# Designing a nanobody against nucleoside 2-deoxyribosyltransferase

The target is a nucleoside 2-deoxyribosyltransferase from the FCB group of bacteria.

Target sequence: MEYAYAEGVHWRKDIESWLKTHLGHETFNPNDESDKFFKNHYPNVNFREIKNHNIKLYKEIAEKLVEIDTNEIAKNSDYVICYWDDGAAKGAGTKGEITMAKYFNKPVYLVTSHSFSSIPGWVIGCATHIFNNFDELKNFLLNTYKK

Starting nanobody: QVQLVESGGGPVEAGGSLRLSCAASGRTFSTKAMAWFRQAPGKEREFLSVLYPGGGKASIADSVKGRFTMSRDPAKITVYLQMNGLKPEDTAVYYCAAGILISYSGGRTEFFAADWGQGTQVTVSS

Predicted complex (target, then binder):
């Protein structure tokens, strides 16, 4: 899942810059925080590789990453932006994140180029508002949050 | 499911005001879009206003713009429709709905109701 996931990660950087510039909103980017976490605490660990060799260490690290991500959603986020693509459809992390957001009554703004009929019912149930593209999301955010 | 109960309807003279309330139950009230509709005798339901989830700005139909205002209370368990300058043509059953918004390319946004209230009658006399 190299190209599709990397492209999904790229959308976070673009929206972070836009949010800061136009709304003054700060963001939690789990990919950047994961990278910082590994650099600071496990700089010599190949996390993907140790899944095959050291399940105890893998579990320890994975648990800490889940705790960081879930705490940020539950305690520090005012809303969640989710890009629903083929990578998100296959990954457990995105589904977990929006479920946590729904449970803690955080708005979930879902962006997808997929048709409404192709989105899993659980994902639709977690969504607060669905947008066909980021331009529609940006227009909504300006109308909702700009003073 | 969200259970919705409208209140505040009744008879009113032309030029008068009414404030409709919609009490919602359910744990996810703050994460649903809330809307008001009305249905006059022999006509289809007419969209009036939607309050976006997450404290978003209300959208209101042109036919009632400047006269009707939608709001949500601080506890976010009740939505209101403030109706001013009422006219006989505003006579209808008024419905509250909860649902989801979808925003399409080109700026079109649709509201899909999942739950409806029972309605409250508003009758405006001349």
């Amino acid at each position: 899942m190299e190209y599709a996931y990397a492209e999904g990660v790229h959308w976070r950087k673009d929206i972070e810059s836009w949010l800061k510039t136009h709304l003054g909103h700060e963001t939690f980017n789990p990919n950047d925080e994961s990278d910082k976490f590994f650099k600071n605490h496990y700089p010599n660990v190949n996390f993907r590789e140790i899944k095959n060799h050291n399940i105890k260490l893998y579990k320890e690290i994975a648990e800490k990453l889940v705790e960081i991500d879930t705490n940020e959603i539950a305690k520090n986020s005012d809303y969640v932006i989710c890009y629903w693509d083929d990578g998100a459809a296959k990954g457990a992390g995105t589904k977990g994140e929006i479920t946590m957001a729904k449970y803690f009554n955080k708005p979930v703004y879902l962006v997808t180029s997929h048709s409404f009929s192709s989105i899993p019912g659980w994902v639709i149930g977690c969504a607060t508002h669905i947008f066909n593209n980021f331009d529609e999301l940006k227009n909504f955010l300006l109308n909702t949050y700009k003073k | 499911q969200v259970q919705l109960v409208e209140s505040g309807g009744g008879p009113v003279e032309a030029g008068g005001s009414l404030r409709l309330s919609c009490a919602a139950s359910g744990r996810t009230f703050s994460t649903k879009a809330m809307a008001w509709f009305r249905q006059a005798p022999g006509k289809e339901r007419e969209f009036l206003s939607v309050l976006y989830p997450g404290g978003g700005k209300a959208s209101i139909a042109d036919s009632v713009k400047g006269r009707f205002t939608m709001s949500r209370d601080p506890a976010k368990i009740t939505v209101y429709l403030q109706m001013n300058g009422l006219k006989p043509e505003d006579t209808a059953v008024y419905y509250c709905a909860a649902g989801i918004l979808i925003s399409y390319s080109g700026g079109r946004t649709e509201f899909f109701a999942a739950d409806w209230g029972q309605g409250t009658q508003v009758t405006v006399s001349s």

The site centres on the target's strand H129 to F131, its flanking loops, and a helix carrying E136 and F140. The binder's CDR3 runs along that strand, with CDR1 and CDR2 touching nearby. Numbering is sequential along each chain, without an antibody scheme. All structures and binding effects here are computed, not measured.

## 1. G54->S and G107->D

Binder G54, in CDR2, has no lasting target contact, while the backbone of G107, in CDR3, hydrogen-bonds to target E136. The pair is predicted to be neutral, so the starting design stays. The variant cannot be placed reliably, leaving its contacts unknown.

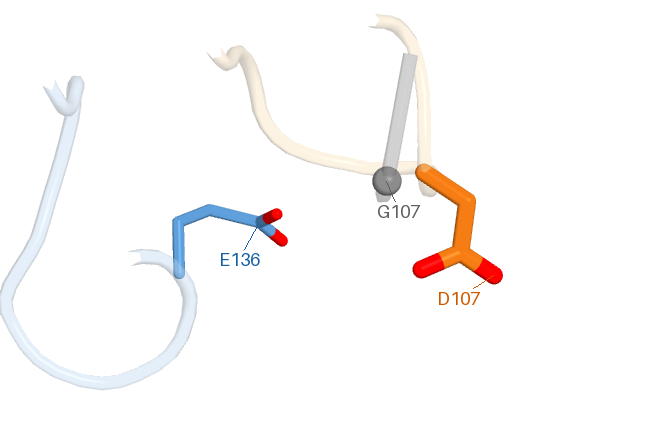
G107->D beside target E136, with the old side chain gray, the new one orange and target residues blue. Only one of the repeated predictions is pictured each time, with dashes for its possible hydrogen bonds; the description keeps to bonds found in a majority of the models.

## 2. G107->D

Now aspartate alone replaces the glycine bonded to target E136. Predicted affinity decreases, and the pose is uncertain. Repulsion between the carboxylates is plausible, and S54 may have offset the cost in design 1.

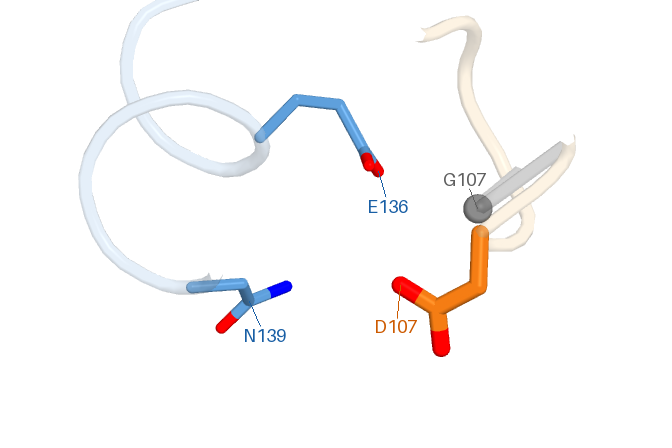
G107->D with target E136 and N139.

## 3. G107->N

Asparagine puts an uncharged amide at the same position by target E136. The calculation disfavors it, again without a dependable pose. Charge alone therefore cannot explain both results; glycine's small size or flexibility may matter.

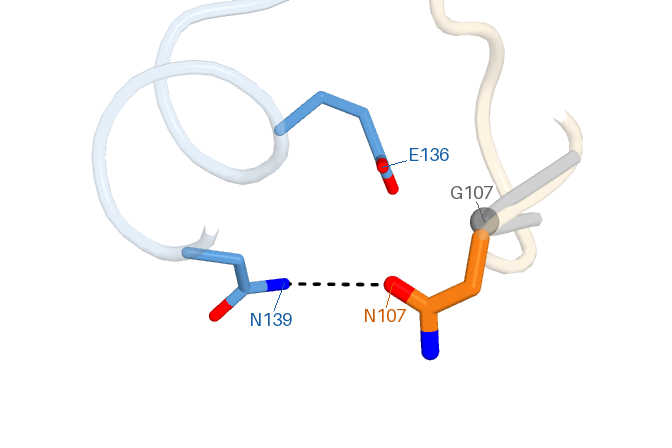
G107->N with target E136 and N139.

## 4. Y104->S and G106->F

In CDR3, Y104 grazes target N132 and E136, and G106 grazes E136. This design is predicted to bind worse. With two replacements and no trustworthy pose, neither can be singled out.

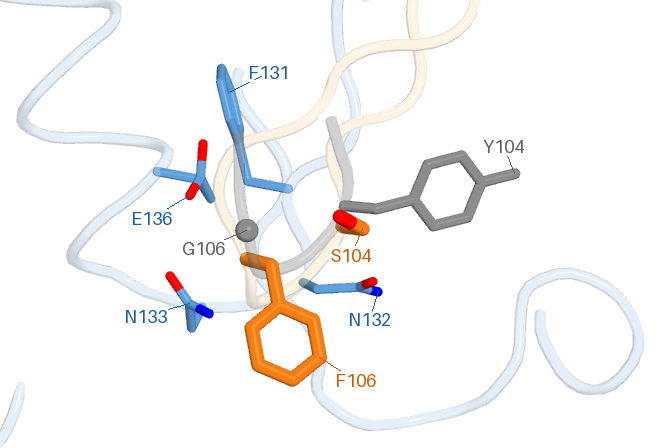
Y104->S and G106->F laid onto the earlier design's pose, with target F131, N132, N133 and E136.

## 5. I102->Y and G106->D

CDR3's I102 rests against target F116 and I130, while G106 skims target E136. Predicted affinity increases, and both replacements enter the best design so far.

Y102 keeps that packing, adds target N132, and hydrogen-bonds to N132 and the F116 backbone. D106 finds no steady partner, and the bonds from binder S105 and G107 to target N133 and E136 disappear. Tyrosine's ring and hydroxyl seem suited to a hydrophobic patch with a polar rim, but its contribution is not isolated.

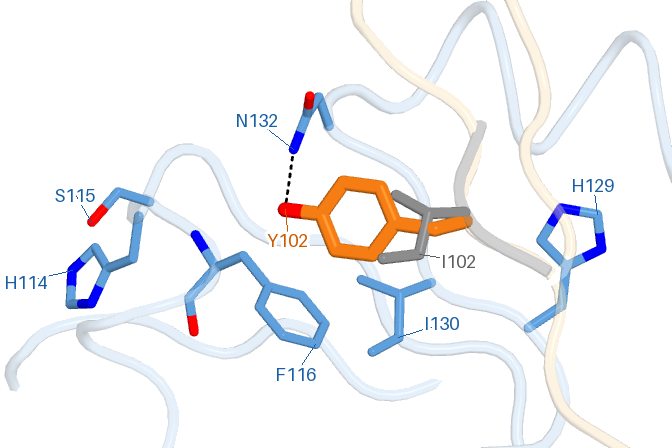
I102->Y among target H114, S115, F116, I130 and N132.

## 6. I100->G and Y104->I

Binder I100, in CDR3, lies against target A127, T128 and I130; Y104 brushes target N132 and E136. The predicted effect is neutral, and neither replacement is kept.

Both new residues make only faint contact, and the pose shifts. Binder T31 and P53 leave target N105 and T128, while T31 and Y52 gain hydrogen bonds to target H129 and N139, perhaps compensating.

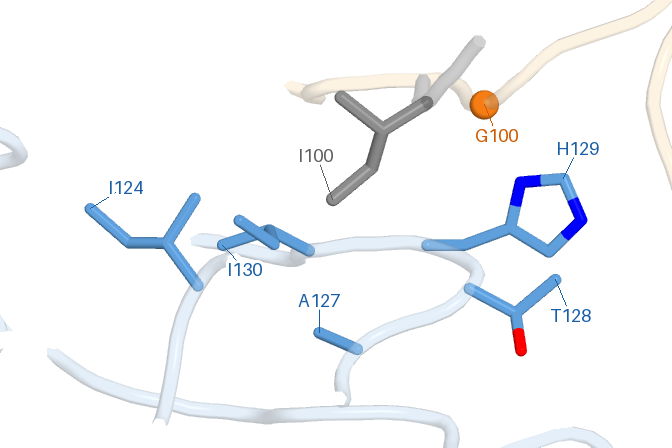
I100->G with target A127, T128, H129 and I130.

## 7. T109->I

T109, in CDR3, lightly contacts target H129. Predicted affinity is essentially unchanged, so threonine stays. Isoleucine makes no persistent contact, suggesting that this light touch is dispensable.

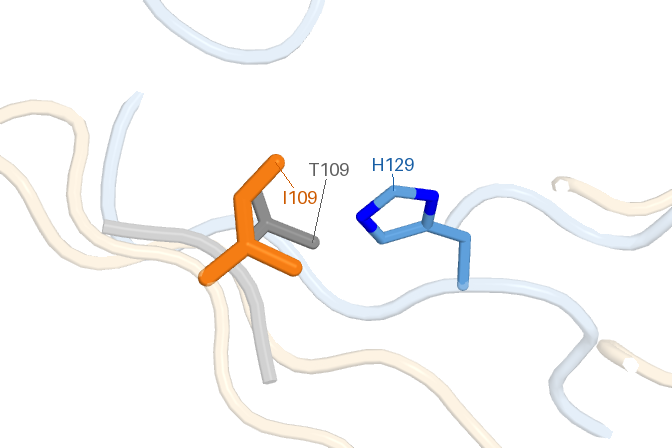
T109->I with target H129.

## 8. K32->R

K32, in CDR1, sits near another positive charge, target K102. The replacement is predicted to be beneficial and joins the best design so far. Arginine has the same like-charged neighbour, so the contacts do not explain the gain, though its more dispersed charge might be easier to accommodate.

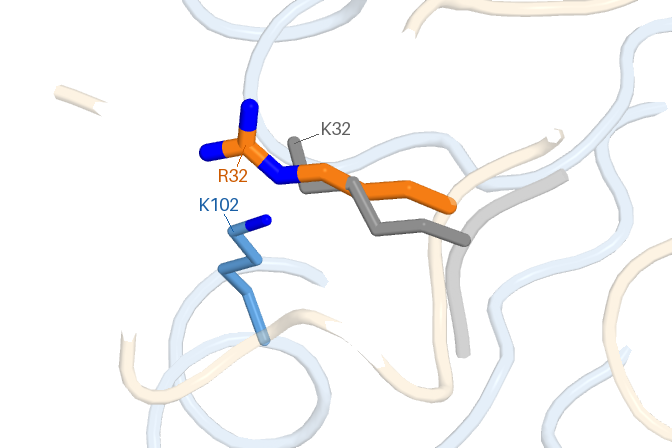
K32->R with target K102.

## 9. T109->F

An aromatic ring replaces the binder threonine at the edge of target H129. The predicted effect is negative. F109 has no stable target contact, and binder Y102 loses its packing against target S115, so the ring may disturb CDR3 indirectly.

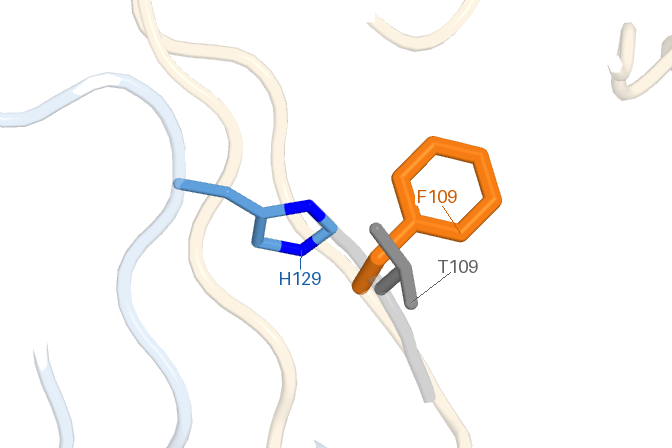
T109->F with target H129.

## 10. G54->P

In the best design so far, CDR2's G54 just reaches target Y109, T144 and Y145. Predicted affinity increases greatly, and proline is carried forward.

P54 nestles against target P107 and T144. Its ring probably supplies nonpolar surface that glycine lacks, and by restricting the backbone it may hold the loop in a suitable shape.

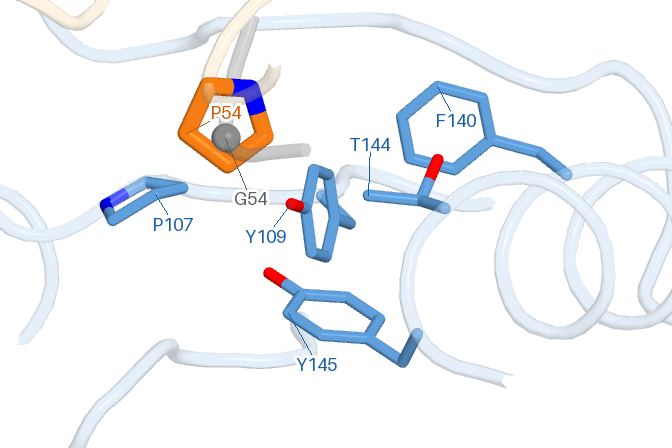
G54->P with target P107, Y109, F140, T144 and Y145.

## 11. G107->H

Binder G107 by now only grazes target E136. Histidine is predicted to be neutral and is not kept. It hydrogen-bonds to E136, but binder P54 and Y102 lose contact with target T144 and S115, respectively, which may cancel the benefit.

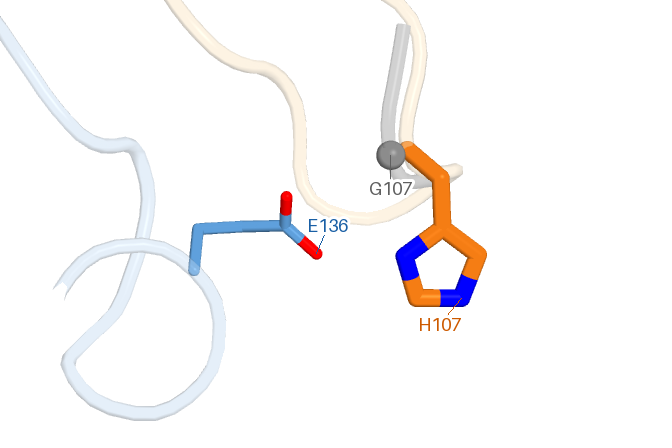
G107->H with target E136.

## 12. G107->L

Leucine takes the place of the same glycine beside target E136. The calculation strongly disfavors it. L107 only skims target E136 and N139. Binder R27 and S105 gain backbone hydrogen bonds to target N105 and N132, while Y102 loses target S115.

Since histidine is tolerated, size alone is an unlikely cause. A greasy side chain may simply suit this polar spot poorly.

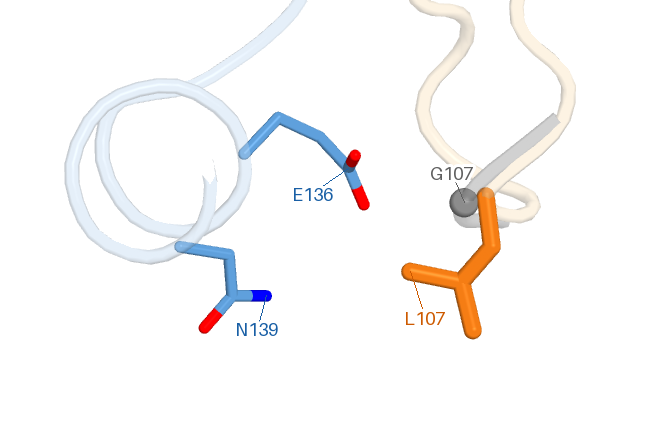
G107->L with target E136 and N139.

## 13. F29->H

F29, in CDR1, has no consistent partner on the target. Predicted binding stays about level, and phenylalanine remains. Histidine finds no partner either, as fits a position outside the interface.

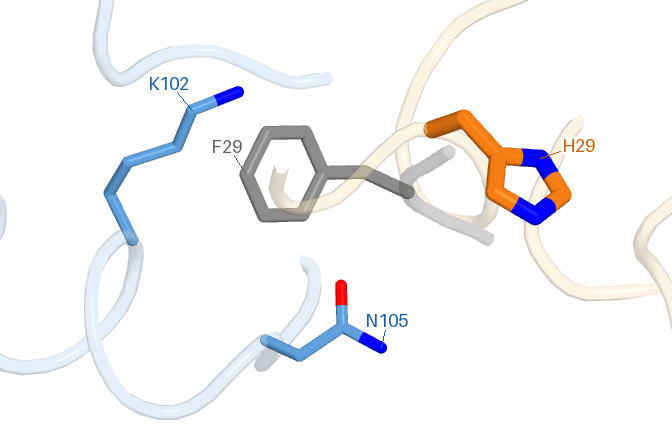
F29->H with target K102 and N105.

## 14. L101->Y and S103->I

Both CDR3 residues pair backbone to backbone with target I130, and S103 also with N132. L101 leans on target H129, while S103 hydrogen-bonds to it and contacts target F131.

The design is predicted to bind far worse and has no reliable pose. Bulkier side chains may disrupt the strand pairing, although their separate effects are unknown.

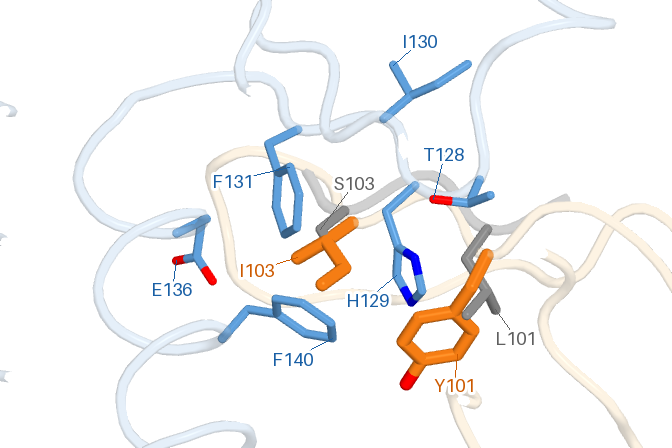
L101->Y and S103->I with target H129, I130, F131, E136 and F140.

## 15. P54->H

Binder P54 sits against target P107 and T144. Histidine is predicted to be deleterious. It retains only P107, which binder T31 now loses, although I100 gains target T128. Proline outperforms both glycine and histidine, suggesting that its shape or rigidity counts for more than bulk.

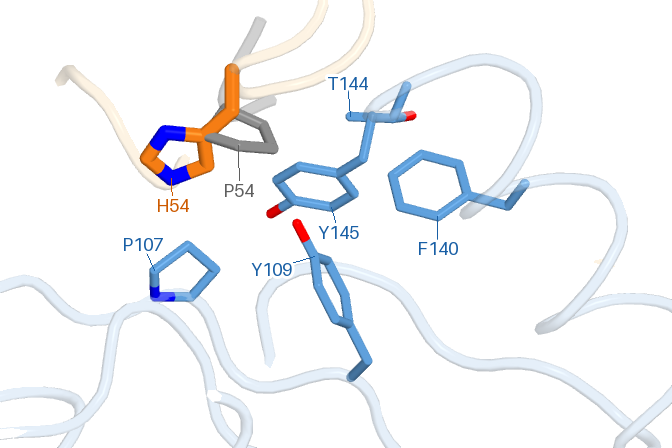
P54->H with target P107, Y109, F140, T144 and Y145.

## 16. T109->Q

Glutamine brings a longer polar side chain to where binder T109 brushes target H129. Predicted affinity decreases. That touch persists and binder I100 gains target T128, so the contacts offer no explanation. Threonine and isoleucine both branch at the beta carbon, unlike glutamine and phenylalanine, and the loop may prefer that shape.

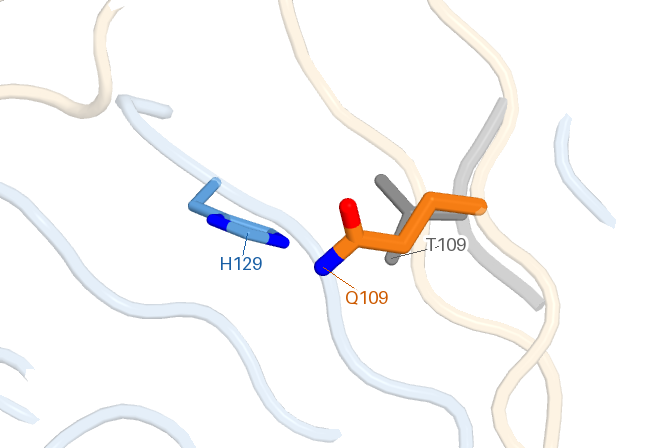
T109->Q with target H129.

## 17. S103->A

Binder S103 hydrogen-bonds to target H129, contacts F131, and pairs with the backbone of I130 and N132. Alanine removes only its hydroxyl, and the predicted effect is strongly negative.

The backbone pairing and F131 contact survive, but the H129 bond is gone. Binder P53, P54 and I100 lose target T128, P107 and F116, respectively, though I100 gains T128. The hydroxyl thus appears to help position the wider interface, and its loss may also contribute in design 14.

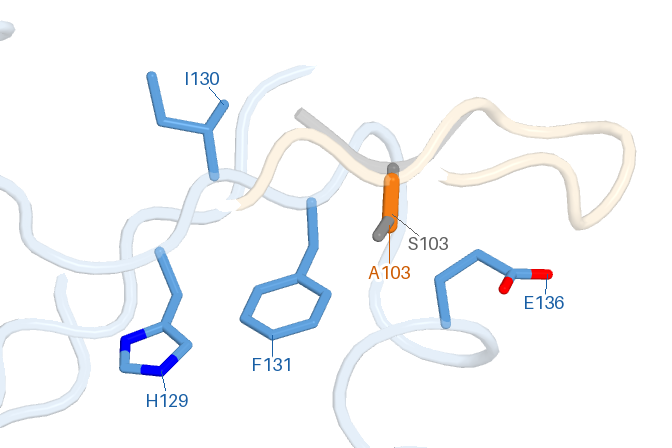
S103->A with target H129, I130, F131 and E136.

## What this target wants from a binder

The best design overall is design 10, which carries K32->R, G54->P, I102->Y and G106->D. It is predicted to bind far better than the start, with a confidently modelled interface.

Final sequence: QVQLVESGGGPVEAGGSLRLSCAASGRTFSTRAMAWFRQAPGKEREFLSVLYPPGGKASIADSVKGRFTMSRDPAKITVYLQMNGLKPEDTAVYYCAAGILYSYSDGRTEFFAADWGQGTQVTVSS

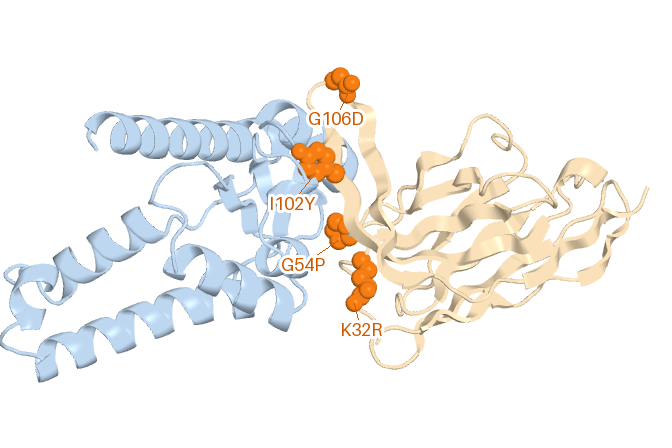
The final complex, with the target pale blue, the binder pale orange and side chains that differ from the start as orange spheres.

The predictions favor a CDR3 that pairs with the target strand through L101 and S103, with serine's small hydroxyl reaching target H129. Beside them, hydrophobic I100 and aromatic Y102 cover target F116 and I130, and in the final model Y102 hydrogen-bonds to target N132 and the H114 backbone. Tyrosine's benefit is seen only together with D106, and I100 can be lost without clear cost when Y104 also changes.

In CDR2, the predictions favor compact, rigid proline at 54 against target P107 and T144, alongside Y52 on target H129 and F140. In CDR1, they prefer arginine to lysine at 32.

They argue against removing the binder's hydroxyl at 103, enlarging 101 and 103 together, or combining S104 with F106. They also disfavor histidine at 54, phenylalanine or glutamine at 109, and aspartate, asparagine or especially leucine at 107.